Redesigning a nanobody against a PIN domain protein

The target is a predicted nucleic acid-binding protein from Pseudomonadota that contains a PIN domain.

Target sequence: MANKTGIDTNVLVRYLTQDDDVQAKIASNFLENLTLENQGFINNVVIVELIWVLSRHYQKPREYIAMILDEILCMPIFTFENKILLTEVLHIYKNSHADFSDILIRKINELNGCQQTVTFDKRAYKQAGMMALTSDFK

Starting nanobody, numbered sequentially rather than by an antibody scheme: EVQLVESGGGLVQAGGSLRLSCAASGSFSVLGQMRWYRQAPGKQRELVASISIVDSTKYVDSVKGRFTISRDNAENTLYLQMNSLKPEDTAVYYCWDKKLGAENKKYWGQGTQVTVSS

Predicted structure:
């Protein structure tokens, strides 16, 4: 049975960016010592926060963010809340203009029995498969 | 297994330029940083430059403004553009990569000699 240690967003950010020498060394040592028997756990919130940091702070394009997520999902030292779900969401993200978080929200809601997800956000209902919420909704 | 092969070294006059390349037979580690190191005769190997997956770069002070590290993911290649070369830059230059995982393997290239004559 593998042990798990939860990984916060800033640990991944320090490792990936190397922008703080002390914390980057600590993060690197931690990640380098993960094994199949002592894995790092990355939840959906951390995934969404990481995408936000890469997109907004480091202004990386969608294709580059998708490449980084592919690598993270494929690392055997990591586990996730639902890897199959994240892989599917990433596939949709690569083949559309939808935001990753909007796709993930919709897919999580579908897994929880929701027939639809309503939104005011034009990109979400045009690109991510959500439904526009209007005054006529019953 | 990854093999790293450096190229582009040689003999150059002070003030000149060289572009080093490091080709990988497998993938570079995309989650970590990639690095160039150098080792001058009688000295320890020192970090010269690094580039992160978010394209943040770092340089040792002695090369800032003269050297530029870059990468080409499509060609699976790491570069070091060296301008305004000085005799103090004479060294064997190595690229370096490390893969995360159960083995934590570090990969060094064979090195390429850069000689800057005064």
């Amino acid at each position: 049975m593998a042990n798990k240690t939860g990984i916060d967003t800033n640990v991944l950010v320090r490792y990936l960016t190397q922008d703080d020498d002390v914390q980057a060394k600590i993060a690197s040592n931690f990640l380098e010592n993960l094994t199949l028997e002592n894995q790092g756990f990355i939840n959906n919130v951390v995934i969404v926060e990481l995408i936000w940091v890469l997109s907004r702070h480091y202004q990386k394009p969608r294709e580059y963010i998708a490449m980084i997520l592919d690598e993270i999902l494929c690392m055997p030292i990591f586990t996730f809340e639902n890897k199959i779900l994240l892989t599917e969401v990433l596939h949709i993200y690569k083949n559309s203009h939808a935001d990753f978080s909007d796709i993930l929200i919709r897919k999580i809601n579908e897994l929880n029995g929701c027939q639809q997800t309503v939104t005011f956000d034009k990109r979400a209902y045009k690109q991510a498969g959500m439904m526009a919420l209007t005054s006529d909704f019953k | 297994e990854v093999q790293l092969v450096e190229s582009g070294g040689g003999l150059v006059q002070a003030g000149g330029s060289l572009r080093l390349s490091c080709a990988a037979s497998g993938s570079f580690s995309v989650l970590g940083q990639m690095r160039w190191y150098r080792q001058a005769p009688g000295k320890q190997r020192e970090l010269v430059a690094s580039i992160s997956i978010v394209d943040s770069t770092k340089y040792v002070d002695s090369v800032k403004g003269r050297f530029t590290i870059s990468r080409d993911n499509a060609e699976n290649t790491l570069y070091l553009q060296m301008n305004s070369l000085k005799p103090e830059d004479t060294a064997v230059y190595y690229c370096w990569d490390k893969k995360l995982g159960a083995e934590n393997k570090k990969y060094w290239g064979q090195g390429t000699q850069v000689t800057v004559s005064s």

All structures and effects on binding described here are computed, and none has been tested by experiment.

What does Ile53→Ala/Leu100→Tyr do to the starting binder? Ile53 in CDR2 rests on target Leu16, Tyr64 and Ile68, and Leu100 in CDR3 on target Tyr15, Leu31, Glu32 and Met75.

Result: The step is computed to be unfavorable and is dropped. Tyr100 keeps leucine's partners, reaches target Ile77 and hydrogen-bonds to target Tyr15. Ala53 stops packing against target Tyr64 and Ile68, so a methyl group may be too small for that hydrophobic patch.

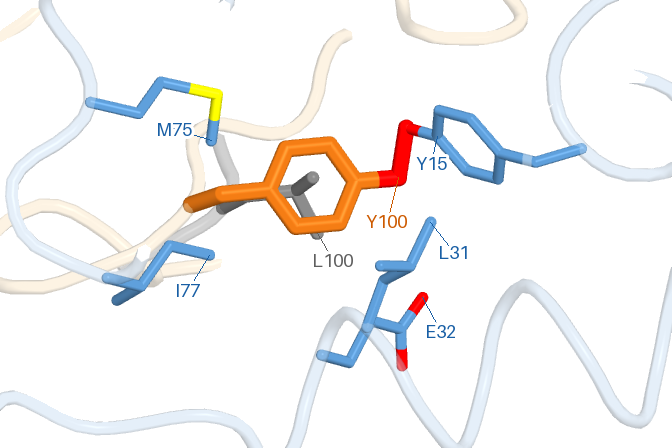
Leu100→Tyr, old side chain gray and new orange, with target Tyr15, Leu31, Glu32, Met75 and Ile77 in blue. Only one of the repeated predictions is pictured each time, with dashes for its possible hydrogen bonds; only those that persist from model to model count as bonds in the text.

How does Ser52→Tyr/Leu100→Ile fare? Ser52 in CDR2 lies against target Thr17, while Leu100 spans target Tyr15, Leu31, Glu32 and Met75.

Result: This pair is computed to be unfavorable, so the starting design stays. Tyr52 meets target Gln18 instead, and binder Lys58 loses its hydrogen bond there, suggesting crowding. Ile100, which branches closer to the backbone than leucine, loses target Leu31 and Glu32.

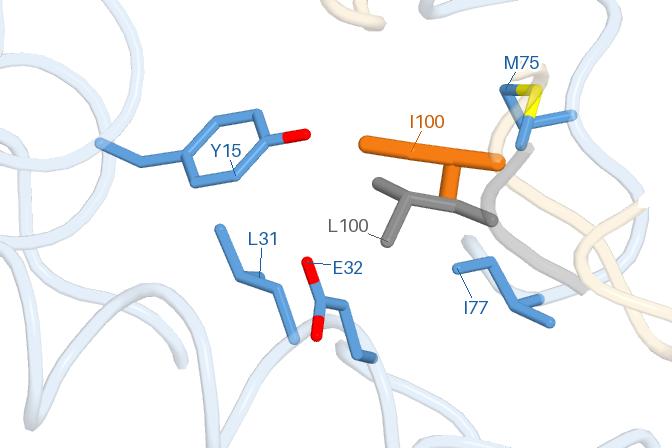
Leu100→Ile with target Tyr15, Leu31, Glu32 and Met75.

What follows from Ile53→Val/Lys58→Arg? Ile53 covers target Leu16, Tyr64 and Ile68. Lys58 in CDR2 forms a salt bridge with target Asp21 and a hydrogen bond to the target's Gln18 backbone.

Result: The change is computed to be about neutral and is not kept. Val53 retains all three partners and adds a backbone-to-backbone hydrogen bond with target Leu16. Arg58 keeps only the salt bridge, so gain and loss may cancel.

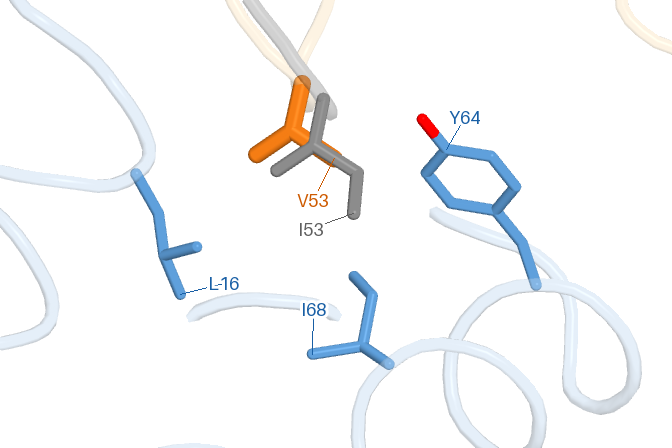
Ile53→Val with target Leu16, Tyr64 and Ile68.

What about Leu31→Phe/Ile53→Asp? Binder Leu31 in CDR1 sits against target Leu16, Glu71, Ile72 and Met75, and Ile53 occupies the adjoining hydrophobic patch.

Result: The substitutions are computed to be unfavorable and are discarded. The complex cannot be modeled reliably, leaving the new contacts unknown. Burying aspartate's charge could be costly, as could fitting in a larger ring.

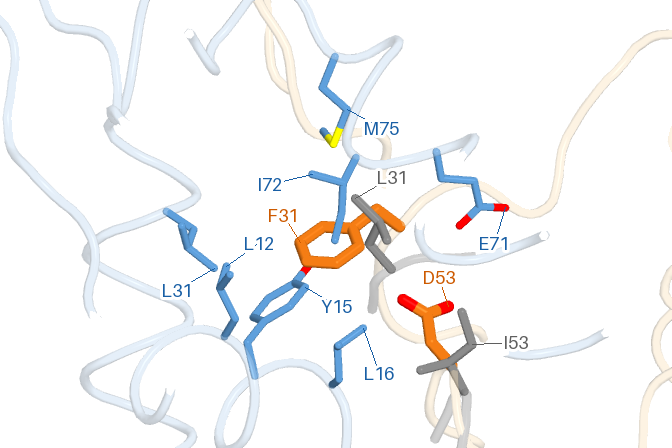
Leu31→Phe/Ile53→Asp with target Leu16, Glu71, Ile72 and Met75.

What happens with Met34→Lys/Ile53→Val? Met34 in CDR1 makes no lasting contact with the target, whereas Ile53 touches target Leu16, Tyr64 and Ile68.

Result: This step is computed to be favorable and gives the best design so far. Val53 again bonds to the target's Leu16 backbone, though it no longer packs against target Tyr64. Binder Val30 picks up that contact, and binder Ser29 and Val30 gain hydrogen bonds to target Glu71. Lys34 has no stable partner but might reposition CDR1; neither substitution is tested alone.

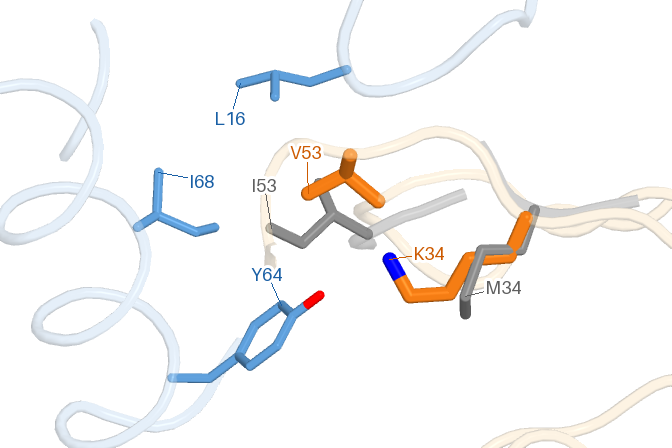
Met34→Lys/Ile53→Val with target Leu16, Tyr64 and Ile68.

How does CDR1 respond to Leu31→Tyr/Gly32→His? Binder Leu31 now touches target Glu71 and Ile72, and its backbone bonds to target Tyr15, which Gly32 only grazes.

Result: Computed to be unfavorable, the pair is set aside. Tyr31 packs more widely, and His32 hydrogen-bonds to target Tyr15, although position 31 loses its own bond there and binder Gln33 its packing. The contacts do not clearly explain the outcome.

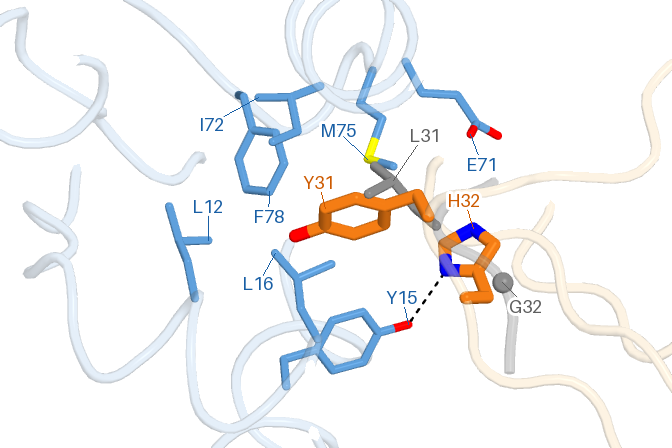
Leu31→Tyr/Gly32→His with target Tyr15, Leu16, Glu71, Ile72 and Met75.

What comes of Gly32→Pro/Gly101→Phe? Gly32 skims target Tyr15, and Gly101 in CDR3 lightly brushes target Leu34, Met75 and Ile77.

Result: The step is computed to be unfavorable, and both glycines stay. Phe101 lodges among target Tyr15, Leu31, Ile72, Met75 and Phe78, while Pro32 finds no lasting partner. Binder Leu31 replaces Val30 on target Tyr64, Met67 and Ile68, hinting that added bulk or stiffness shifts CDR1.

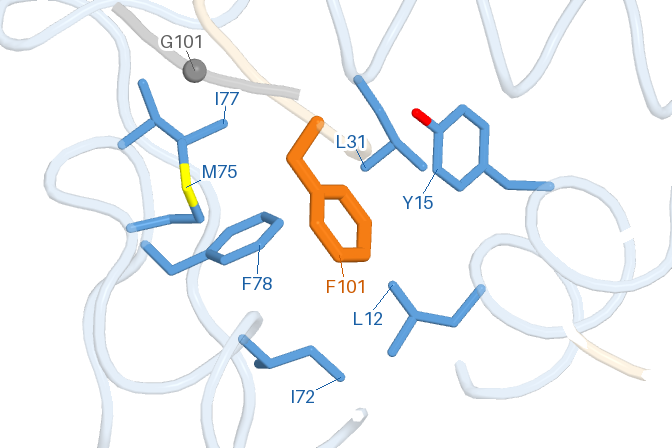
Gly101→Phe, with the old binder overlaid on the new pose, beside target Tyr15, Leu31, Ile72, Met75 and Phe78.

What is the effect of Gln33→Ile/Ser56→Thr? Gln33 in CDR1 lies on target Tyr15 and Gln18 and bonds to the former's backbone. Ser56 in CDR2 scarcely reaches target Thr17.

Result: The effect is computed to be roughly neutral, and neither substitution is retained. Ile33 keeps both packing partners without the hydrogen bond, suggesting that this bond is dispensable. Thr56 remains peripheral.

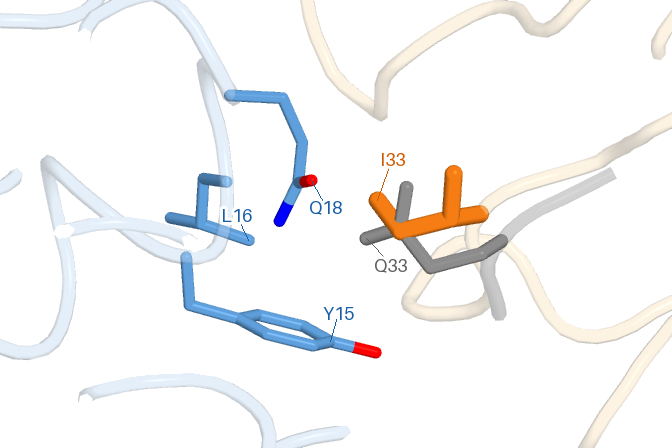
Gln33→Ile with target Tyr15, Leu16 and Gln18.

How does CDR2 take Ser52→Phe/Val54→Leu? Ser52 touches target Thr17 and Gln18 and bonds to the Thr17 backbone. Val54 rests on target Thr17, Tyr58 and Lys60, with backbone bonds to target Leu16 and Lys60.

Result: This combination is computed to be strongly unfavorable and is dropped. Phe52 retains only target Gln18. Binder Leu54 reaches target Leu54, but those hydrogen bonds disappear, as do the ones from binder Val53 and Lys58 to the target's backbone. The larger side chains probably prevent the loop's close approach.

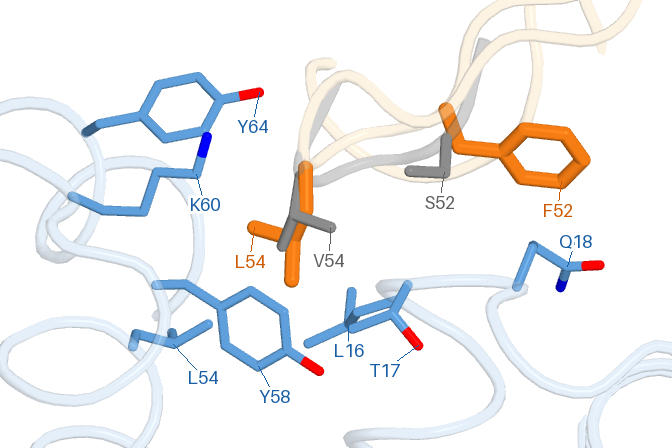
Ser52→Phe/Val54→Leu with target Leu16, Thr17, Gln18, Leu54, Tyr58 and Lys60.

What does Ala102→Leu/Asn104→Ser do in CDR3? Ala102 just brushes target Ile77, while Asn104 lies against target Glu32 and bonds to its backbone.

Result: The pair is computed to be favorable and joins the best design so far. Leu102 spreads over target Thr35, Leu36, Pro76 and Ile77, and Ser104 still touches target Glu32 without the bond. Extra nonpolar burial plausibly outweighs that loss, though the two effects are not separated.

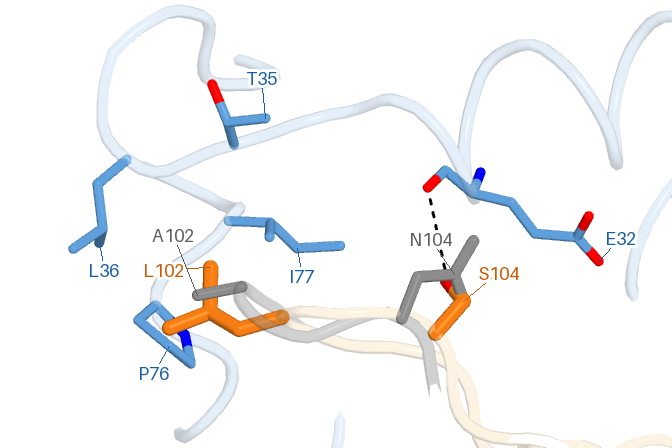
Ala102→Leu/Asn104→Ser with target Glu32, Thr35, Leu36, Pro76 and Ile77.

Where does Lys58→Tyr/Leu102→Val lead? Lys58 engages target Asp21 and the Gln18 backbone, and Leu102 covers the patch just described.

Result: The step is computed to be unfavorable and is not adopted. Binder Tyr58 has no stable partner, and Val102 reaches only target Leu36 and Pro76. The missing salt bridge and the reduced packing could both contribute.

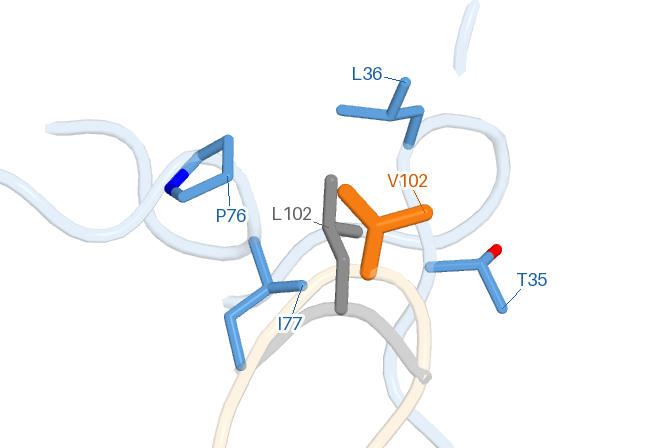
Leu102→Val with target Thr35, Leu36, Pro76 and Ile77.

What happens with Ser29→Thr/Ser56→Thr? Ser29 in CDR1 hydrogen-bonds to target Glu71, and Ser56 grazes target Thr17 and Tyr58.

Result: Computed to be about neutral, this step leaves the best design so far unchanged. Thr29 trades the bond for packing, while Thr56 stays marginal. A new backbone bond from binder Leu31 to target Glu71 may compensate.

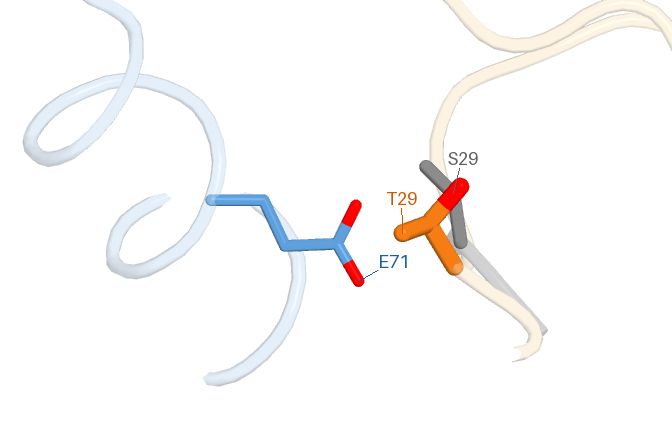
Ser29→Thr with target Glu71.

How does Val53→Met/Leu100→Glu fare? Val53 touches target Leu16 and Ile68, with backbone bonds to target Leu16 and Tyr64. Leu100 still spans target Tyr15, Leu31, Glu32 and Met75.

Result: The change is computed to be strongly unfavorable and is discarded. Met53 adds packing with target Leu54 and Tyr64 but loses the Leu16 bond. Glu100 hydrogen-bonds to target Tyr15 yet leaves target Leu31 and Glu32. A negative charge probably suits this largely nonpolar site poorly, especially beside another glutamate.

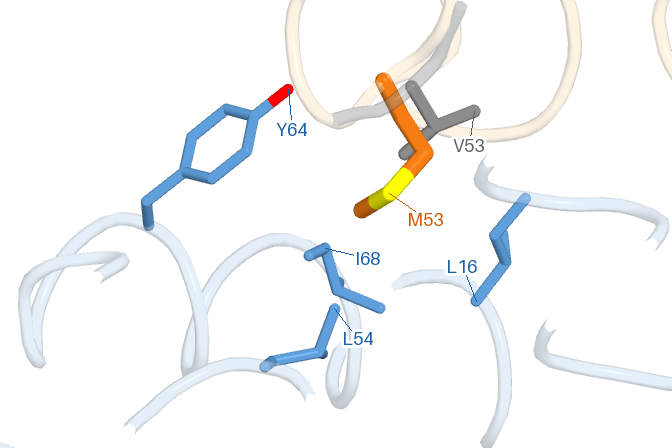
Val53→Met with target Leu16, Leu54, Tyr64 and Ile68.

What about Phe28→Ile/Leu100→His? Phe28 in CDR1 only skims target Glu71, and Leu100 occupies the same site as before.

Result: These substitutions are also computed to be strongly unfavorable and are dropped. Ile28 makes no lasting contact. His100 bonds to target Tyr15 but gives up target Leu31, Glu32 and Met75. Lost hydrophobic packing is a likely cause, although Phe28 might also support the shape of CDR1.

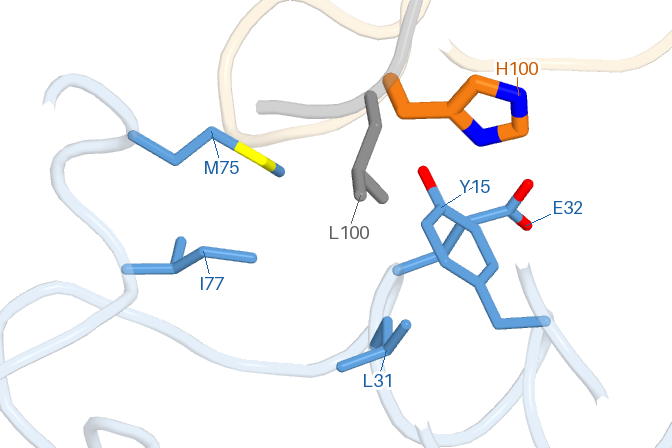
Leu100→His with target Tyr15, Leu31, Glu32 and Met75.

What follows from Gln33→Val/Leu102→Val? Gln33 contacts target Tyr15 and Gln18, and Leu102 target Thr35, Leu36, Pro76 and Ile77.

Result: The pair is computed to be unfavorable and is not kept. Val33 loses target Tyr15, and Val102 again loses target Thr35 and Ile77. Valine may be too short at either position.

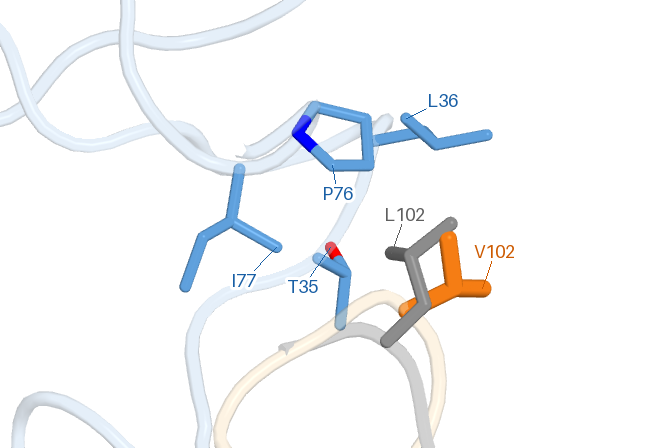
Leu102→Val with target Thr35, Leu36, Pro76 and Ile77.

What comes of Gln33→Leu/Lys99→Arg? Gln33 rests on target Tyr15 and Gln18 and bonds to the Tyr15 backbone, while Lys99 in CDR3 has no stable target partner.

Result: The step is computed to be favorable and is carried forward. Leu33 keeps the packing without the bond, and Arg99 makes no lasting contact. In CDR2, Ser52 gains a bond to the target's Leu16 backbone, Val54 packs against that residue, and Ser56 bonds to target Asp19. The benefit may be indirect and cannot be assigned to either substitution.

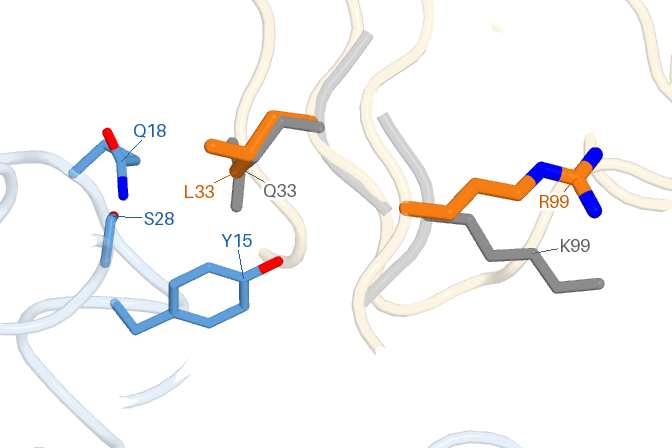
Gln33→Leu/Lys99→Arg with target Tyr15, Gln18 and Ser28.

The overall best design carries Gln33→Leu/Met34→Lys/Ile53→Val/Lys99→Arg/Ala102→Leu/Asn104→Ser. It is computed to be far more favorable than the start, with a confidently predicted interface.

Final sequence: EVQLVESGGGLVQAGGSLRLSCAASGSFSVLGLKRWYRQAPGKQRELVASISVVDSTKYVDSVKGRFTISRDNAENTLYLQMNSLKPEDTAVYYCWDKRLGLESKKYWGQGTQVTVSS

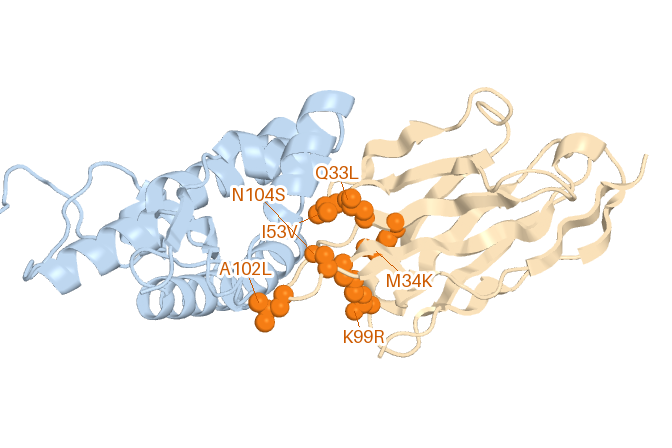
The final complex, with the target pale blue, the binder pale orange and the side chains that differ from the start as orange spheres.

What does this target want from a binder? The predictions favor medium-sized aliphatic side chains on its nonpolar patches. Binder Val30, Leu31 and Val53 cover the target surface from Tyr64 to Met75, and Leu33 lies on target Tyr15 and Gln18. Binder Leu100 fits among target Tyr15, Leu31 and Met75, while Leu102 extends to target Leu36, Pro76 and Ile77.

They also favor a compact CDR2, where Ser52 and the backbones of Val53 and Val54 hydrogen-bond to the target's backbone around Leu16 and Thr17. Complementary charges complete the modeled interface, with binder Asp55, Lys58 and Lys98 meeting target Lys60, Asp21 and Glu32, respectively.

Because every substitution comes in a pair, advice on single positions is an inference. Within that limit, the predictions favor avoiding bulky rings at binder positions 31 and 52, extra length at 54, alanine, aspartate or methionine at 53, and valine at 102. They favor keeping the binder's Gly32, Gly101, Leu100 and positive charge at 58.